The surface covered by this antibody was a mostly helical face of phosphofructokinase from Prochlorococcus, where charged and polar side chains lay alongside aromatic and aliphatic ones. The sequence shown may be just one domain of the protein.

Target: MKIVHLVISGLFAIMLWWQYPVLASEEIEFKTYMNSWNENIEKASRYLKEAEAEFKRGDELQGCVKQRQAAKYGIKGTESLIKAFEISESTSDLSNIQSGLDKWKELRDFC

The binder was an antibody Fv, with heavy (HC) and light (LC) variable domains numbered sequentially along each chain.

Starting design: VH: QVQLVQSGAEVKKPGASVKVSCKASGYTFTNYSMNWVRQAPGQGLEWMGNIDPSDGRTNYNEKFKNRVTMTRDTSTSTVYMELSSLRSEDTAVYYCARMDYPDVDYWGQGTLVTVSS VL: DIVMTQSPDSLAVSLGERATINCKSSQSRILSKLGPNFLTWYQQKPGQPPKLLIYWTSSRASGVPDRFSGSGSGTDFTLTISSLQAEDVAVYYCQNNLIPPFTFGGGTKVEIK

Computed backbone of the complex, before any changes:
């Protein structure tokens, strides 16, 4: 590659180079947030089942402990999912996911 | 181009084990989970489990939990599914599939495993 | 474990008419109201692997025609083919994608007539 070609190709190469690192970073970030969602929602589901069991047997203190744990992981997971949807540019679904986040916060604060 | 290429058809006796391979190419292998799905003749799809190639962590369908082992080899970008204590009802086409990117999936060609006495 | 129940098991629809396929999840009603509704639809034609049709309940995969739409919330989901074409003869599967296990429905066979 000649230096003259590098100047003209440098503008295109800079644009291409800039796109490649950004695109690769976005893929890694998307996977990271989706993994965070999957891990946290699994924990939230488990604690939510435990909270329901405690409430059913009349132990409100333990029910609330488990419910707060469920909400903690539900919030963290849902925040990660919002980030994943922003990266994928799937903005039409964000209002539904945001509503879910608000409901987890209500669940946390109820106790 | 993303490709998932599976090992060839196998014929097994009841009580044996089978190990099906799935070689991935065209993407960063460790960034995406790999799922295993089977389909008995004339039957529906059955999710068997998945593996995260980055650390080897697995999730198994409870139906198979005591008989299935999923592994990977990051140096060859290959995942493996081993099913032990085979029965005639394990006769199926076994698929590997990458399902965790939002608007596209990739499936292997399928591997027929026949279990016959 | 999560059970996905599809209905009907098979469906015969005239060309150009609407086909409607239902999928119901056994997932906890509380969790289904607190999380997003992640349901996936697959199309499988004879002798082929399944093909992604709808992801995240209502988003069409690349190359999927506009006549395919997904809807639903909570535990109740629907795949609609607004105007059935001959090439739409297939078995359709729903799949739970919210939490493992990622269980498939039993399938719905769609036929002409």

Every structure and every change in binding described here was computed, and none was measured. Each variant was built on the best design so far, the template, and compared with it. The first template was the starting design, which could not be placed on the target with confidence.

## LC F38Y/I99L

The first variant added a hydroxyl to F38 in CDR-L1 and swapped I99 in CDR-L3 for its isomer, leucine. Neither original residue had contacts that could be trusted.

What F38Y/I99L produced was weaker predicted binding. The placement stayed uncertain, so contacts could not explain the loss, and neither mutation could be singled out. Both were dropped.

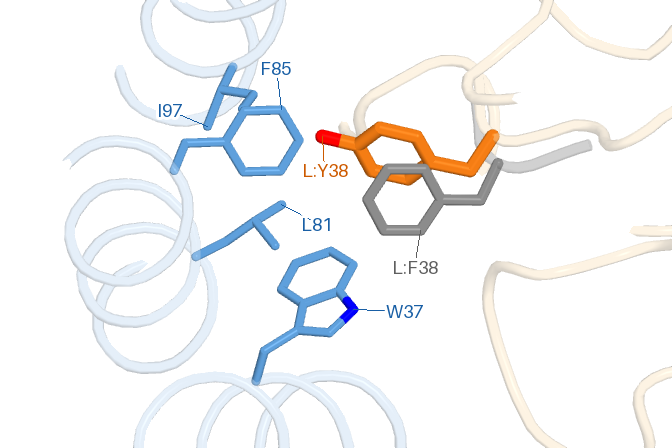
LC F38Y with target W37, L81, F85 and I97, showing the old side chain in gray, the new one in orange and the target's residues in blue. In every panel, a dashed line is a polar contact in that particular model; the description keeps to bonds found in a majority of the models.

## LC S58Y

S58Y replaced a small polar residue in CDR-L2, which had no known partner, with a large aromatic one.

The model suggested that this left affinity about where it was. There was still no reliable picture of the complex, and the serine stayed.

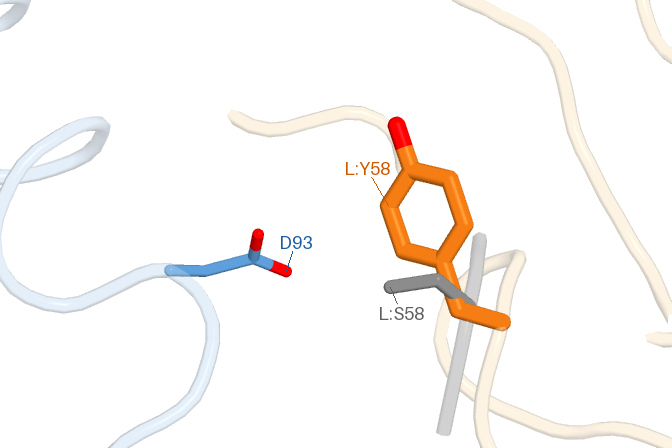
LC S58Y with target D93.

## HC T30Y

T30Y put a tyrosine into CDR-H1, at another position whose contacts were unresolved.

As for binding, this variant was predicted to do about as well as the template. Y30 made a backbone hydrogen bond to target K31, a kind of bond that does not need a tyrosine side chain. The mutation was not kept.

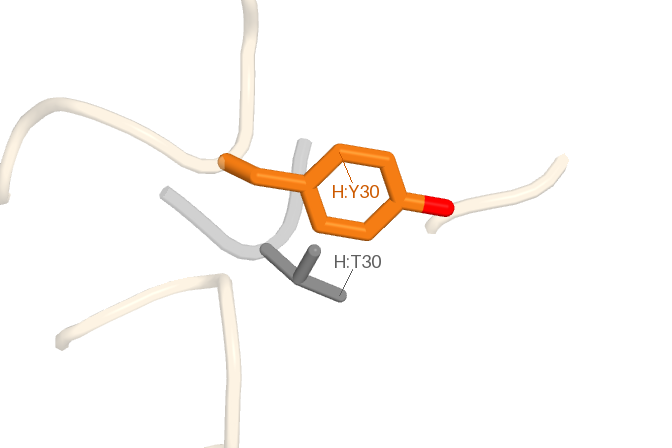
HC T30Y, with no target residue close enough to be drawn.

## HC P102K

P102K exchanged a rigid proline in CDR-H3 for a flexible, positively charged lysine. The proline could not be assigned any contacts.

The modelled complex held together more tightly than the template's, and P102K was carried forward. K102 had no consistent contact with the target, so the reason was unclear. Removing proline frees the backbone, which may have let the loop adopt a more suitable shape.

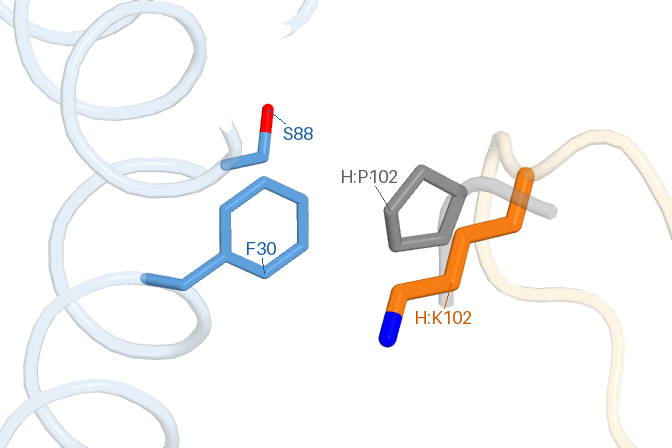
HC P102K with target F30 and S88.

## HC S33H

S33H enlarged a CDR-H1 residue that made no lasting contact with the target.

With this mutation, the predicted interaction was reinforced. H33 rested against target K31 and hydrogen bonded to target N35, while HC K102 now packed against target S88. Histidine offers both a flat ring and polar nitrogens, and it probably bridged a gap that serine was too short to cross. S33H joined the template.

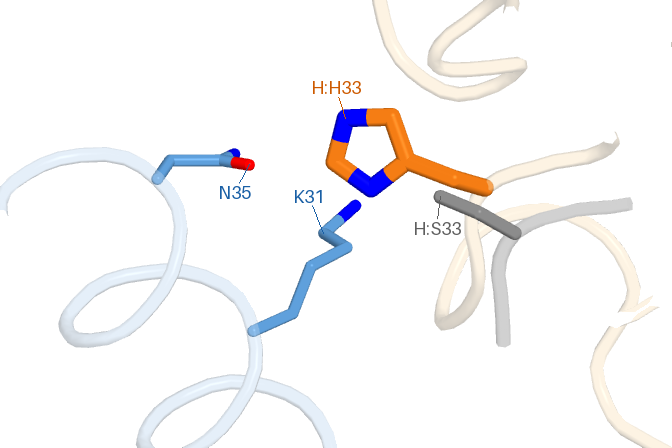
HC S33H with target K31 and N35.

## HC K102I

K102I put a branched, hydrophobic residue in place of the lysine that lay against target F30 and S88.

What it produced was much weaker predicted binding, and the antibody no longer had a dependable placement. Isoleucine might seem a natural partner for phenylalanine, but like proline it is shorter than lysine, uncharged and restrictive near the backbone. The position may have needed lysine's reach, flexibility or charge. K102 stayed.

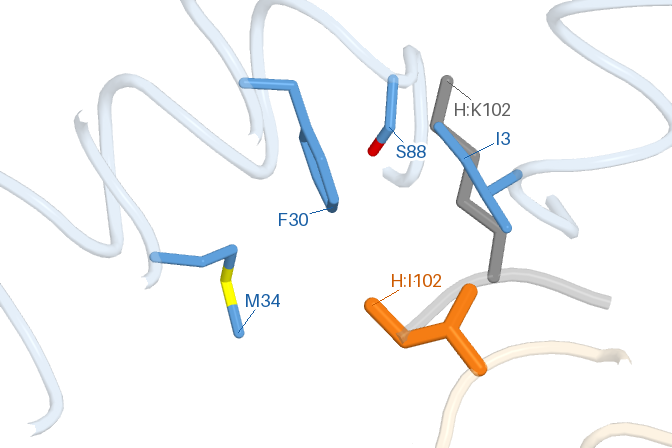
HC K102I with target I3, F30, M34 and S88.

## HC D52Q/K102I

This variant paired K102I with D52Q in CDR-H2. D52 had packed against target K31, formed a salt bridge with it and hydrogen bonded to target N35, while K102 had touched target F30 and S88.

The model suggested that the pair left affinity far lower, again with no trustworthy placement. Neutral glutamine cannot form a salt bridge, but K102I had caused a large loss alone, so the effect of D52Q could not be separated. Neither was kept.

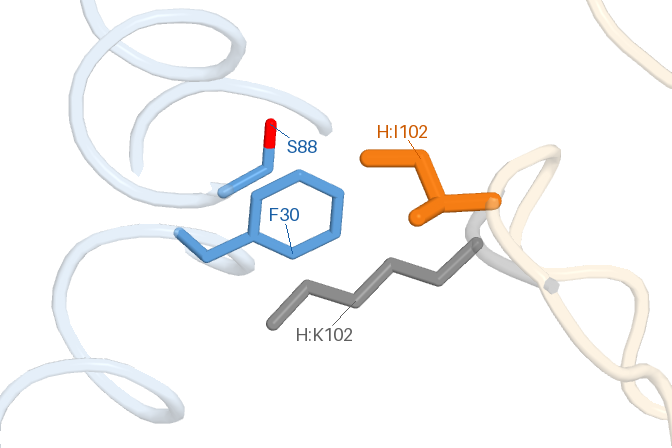
HC K102I from the D52Q/K102I variant, with target F30 and S88.

## LC I99L

I99L returned, this time alone. In the template, the isoleucine sat against target E42.

The binder was expected to bind about as well as before. L99 leaned on target I41 and S45 instead, apparently trading one modest contact for others of similar worth. This hinted that F38Y had caused the loss in the first variant, although the templates differed. I99 was retained.

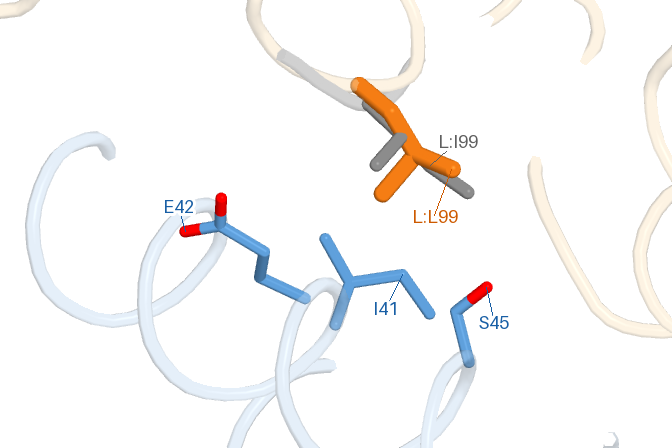
LC I99L with target I41, E42 and S45.

## LC I99R

I99R placed a positive charge where the isoleucine touched the acidic target E42.

The predicted complex was less tightly bound than the template's. Yet R99 formed a salt bridge with target E42, hydrogen bonded to S45 and packed against I41. LC K33 and L98 also gained backbone hydrogen bonds to target K103 and W37, and LC P36 met target I97, while HC K102 lost target S88.

These contacts did not account for the decline. Since both isoleucine and leucine were tolerated, the cost of stripping water from a charged group may have outweighed the new bonds. I99R was discarded.

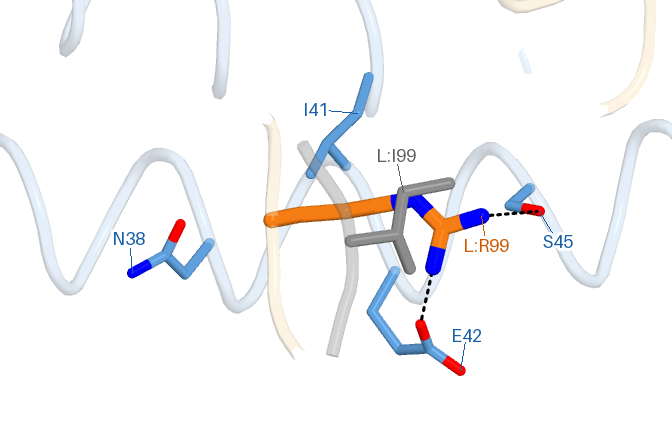
LC I99R with target N38, I41, E42 and S45.

## HC N31R

N31R lengthened and charged a CDR-H1 residue that hydrogen bonded to target E27 and fitted against E27 and I28.

Due to this mutation, the modelled interaction was severely undermined, and the antibody's position became uncertain. Arginine can pair with glutamate, but it may have been too bulky for this spot, or been repelled by target K31. The asparagine stayed.

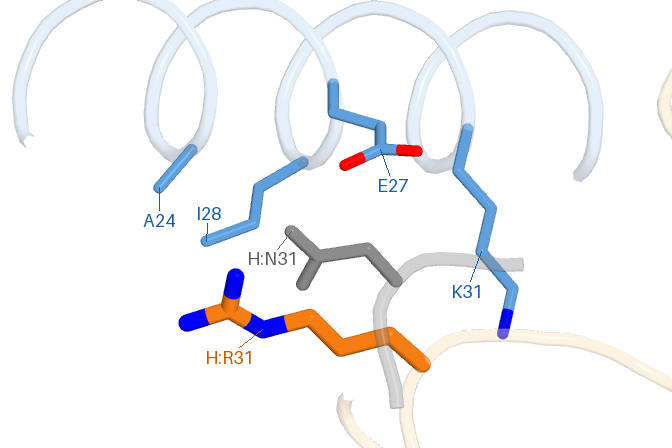
HC N31R with target A24, E27, I28 and K31.

## LC P100R

P100R introduced arginine into CDR-L3 at a proline that only grazed target E42.

What it produced was much tighter predicted binding, even though HC K102 lost its contact with target S88. R100 packed against target E42 and engaged it through both a salt bridge and a backbone hydrogen bond. Proline has neither a charge nor a backbone NH, so arginine probably offered the glutamate much more. Unlike I99R, this mutation also left the neighbouring isoleucine in place. It entered the template.

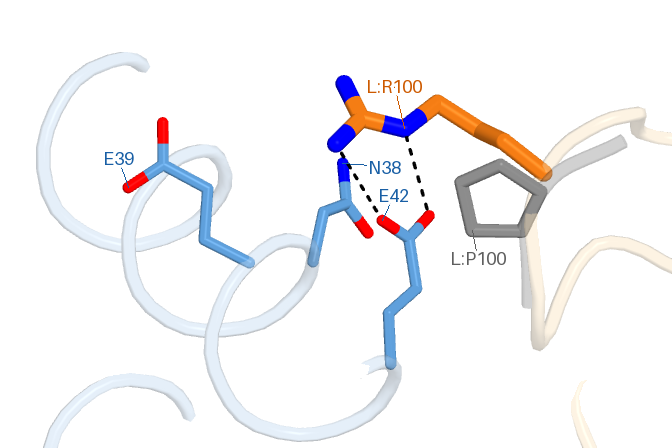
LC P100R with target N38, E39 and E42.

## LC R29K/G35V

R29K/G35V changed two CDR-L1 residues, neither of which was in regular contact with the target.

The model suggested that affinity was higher than before. K29 remained out of contact, but V35 nestled against target W37 and I41. LC P36 gained target I97 and LC W56 gained target S90, while LC L98 lost target W37.

Giving a hydrophobic patch a nonpolar side chain where glycine had none was the likelier explanation, though neither mutation was tested alone. Both were carried forward.

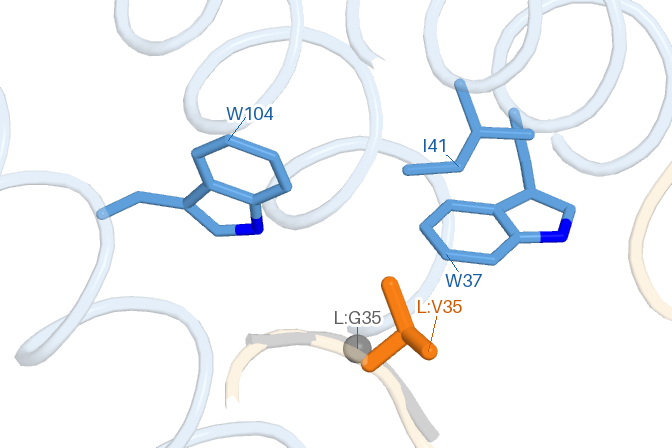
LC G35V from the R29K/G35V variant, with target W37, I41 and W104.

## LC R100P

R100P restored the original proline, removing the arginine that packed against and bonded to target E42.

As for the reversion, the binder ended up with weaker predicted binding. P100 made no persistent contact, and the return of LC L98 to target W37 evidently did not compensate. This supported the value of the pairing with E42, and R100 stayed.

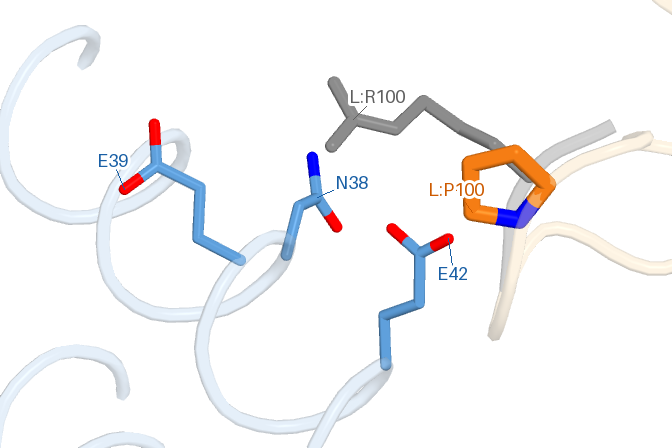
LC R100P with target N38, E39 and E42.

## HC S54G

S54G removed the side chain of a CDR-H2 serine that hydrogen bonded to target K31.

The computed complex was about as tight as the template's. G54 only brushed the lysine, so the hydrogen bond seemed to be worth little, perhaps because water could replace it. The template was unchanged.

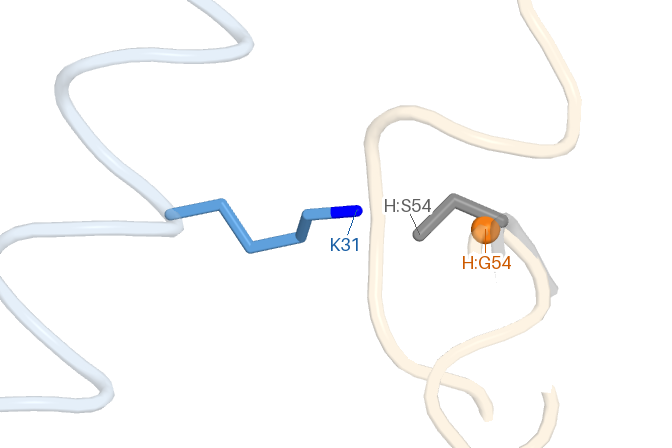
HC S54G with target K31.

## LC K33L/I99L

This variant combined K33L in CDR-L1 with I99L. K33 had made only glancing contact with target K103, and I99 had rested on target E42.

With both mutations, the predicted interaction was essentially undisturbed. L33 still hardly reached target K103, so removing a like charge there brought no evident benefit. L99 spread across target I41, E42 and S45, HC Y101 gained a hydrogen bond to target N38, and LC P36 lost target I97. Neither mutation was kept.

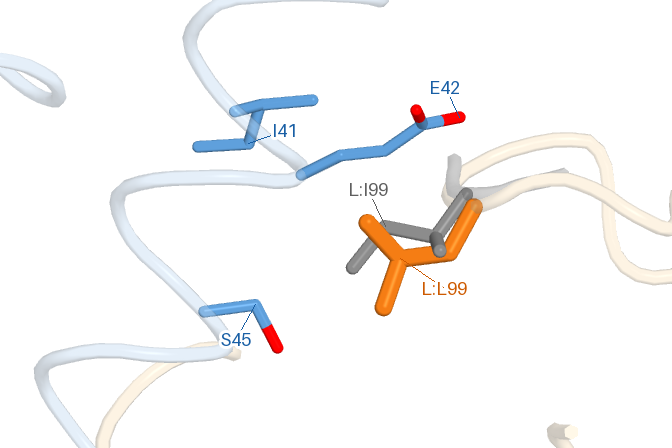
LC I99L from the K33L/I99L variant, with target I41, E42 and S45.

## The resulting design

The best design carried HC S33H/P102K and LC R29K/G35V/P100R. It was predicted to bind far better than the start, and its interface was modelled with confidence.

Final design: VH: QVQLVQSGAEVKKPGASVKVSCKASGYTFTNYHMNWVRQAPGQGLEWMGNIDPSDGRTNYNEKFKNRVTMTRDTSTSTVYMELSSLRSEDTAVYYCARMDYKDVDYWGQGTLVTVSS VL: DIVMTQSPDSLAVSLGERATINCKSSQSKILSKLVPNFLTWYQQKPGQPPKLLIYWTSSRASGVPDRFSGSGSGTDFTLTISSLQAEDVAVYYCQNNLIRPFTFGGGTKVEIK

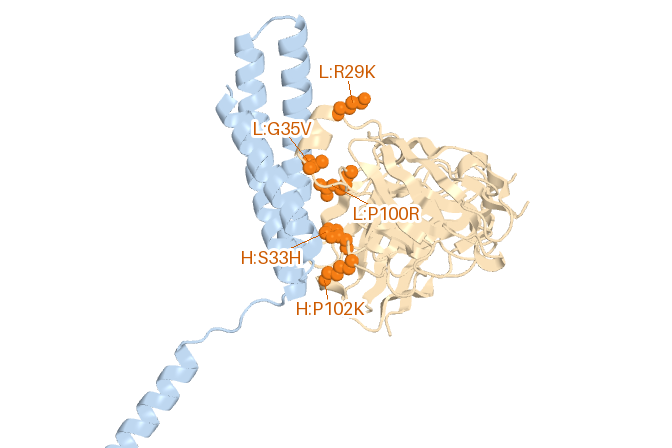
The whole final complex, with the target in pale blue, the binder in pale orange and the side chains that differ from the start as orange spheres.

## What the target wanted

On the polar part of the surface, the predictions favored well-placed charges and hydrogen bonds. LC R100 paired with target E42, and HC H33 and D52 gathered around target K31. The compact HC N31, together with HC Y32, bonded to target E27. HC R57 also formed a salt bridge with target E39, though this was never tested.

On the hydrophobic part, they favored nonpolar and aromatic side chains from CDR-L1. LC V35, P36 and F38 covered target W37 and the surrounding I41, L81, F85 and I97, while LC L31 and L34 met target W104. In CDR-H3, the long, flexible K102 suited target F30, and Y101 lay against target M34.

The predictions disfavored proline at LC 100, proline or isoleucine at HC 102, arginine at HC 31 or LC 99, and possibly tyrosine at LC 38. LC 99 did equally well with isoleucine or leucine. A nearby glutamate was not reason enough to add arginine: it improved predicted binding at LC 100 and weakened it one position away.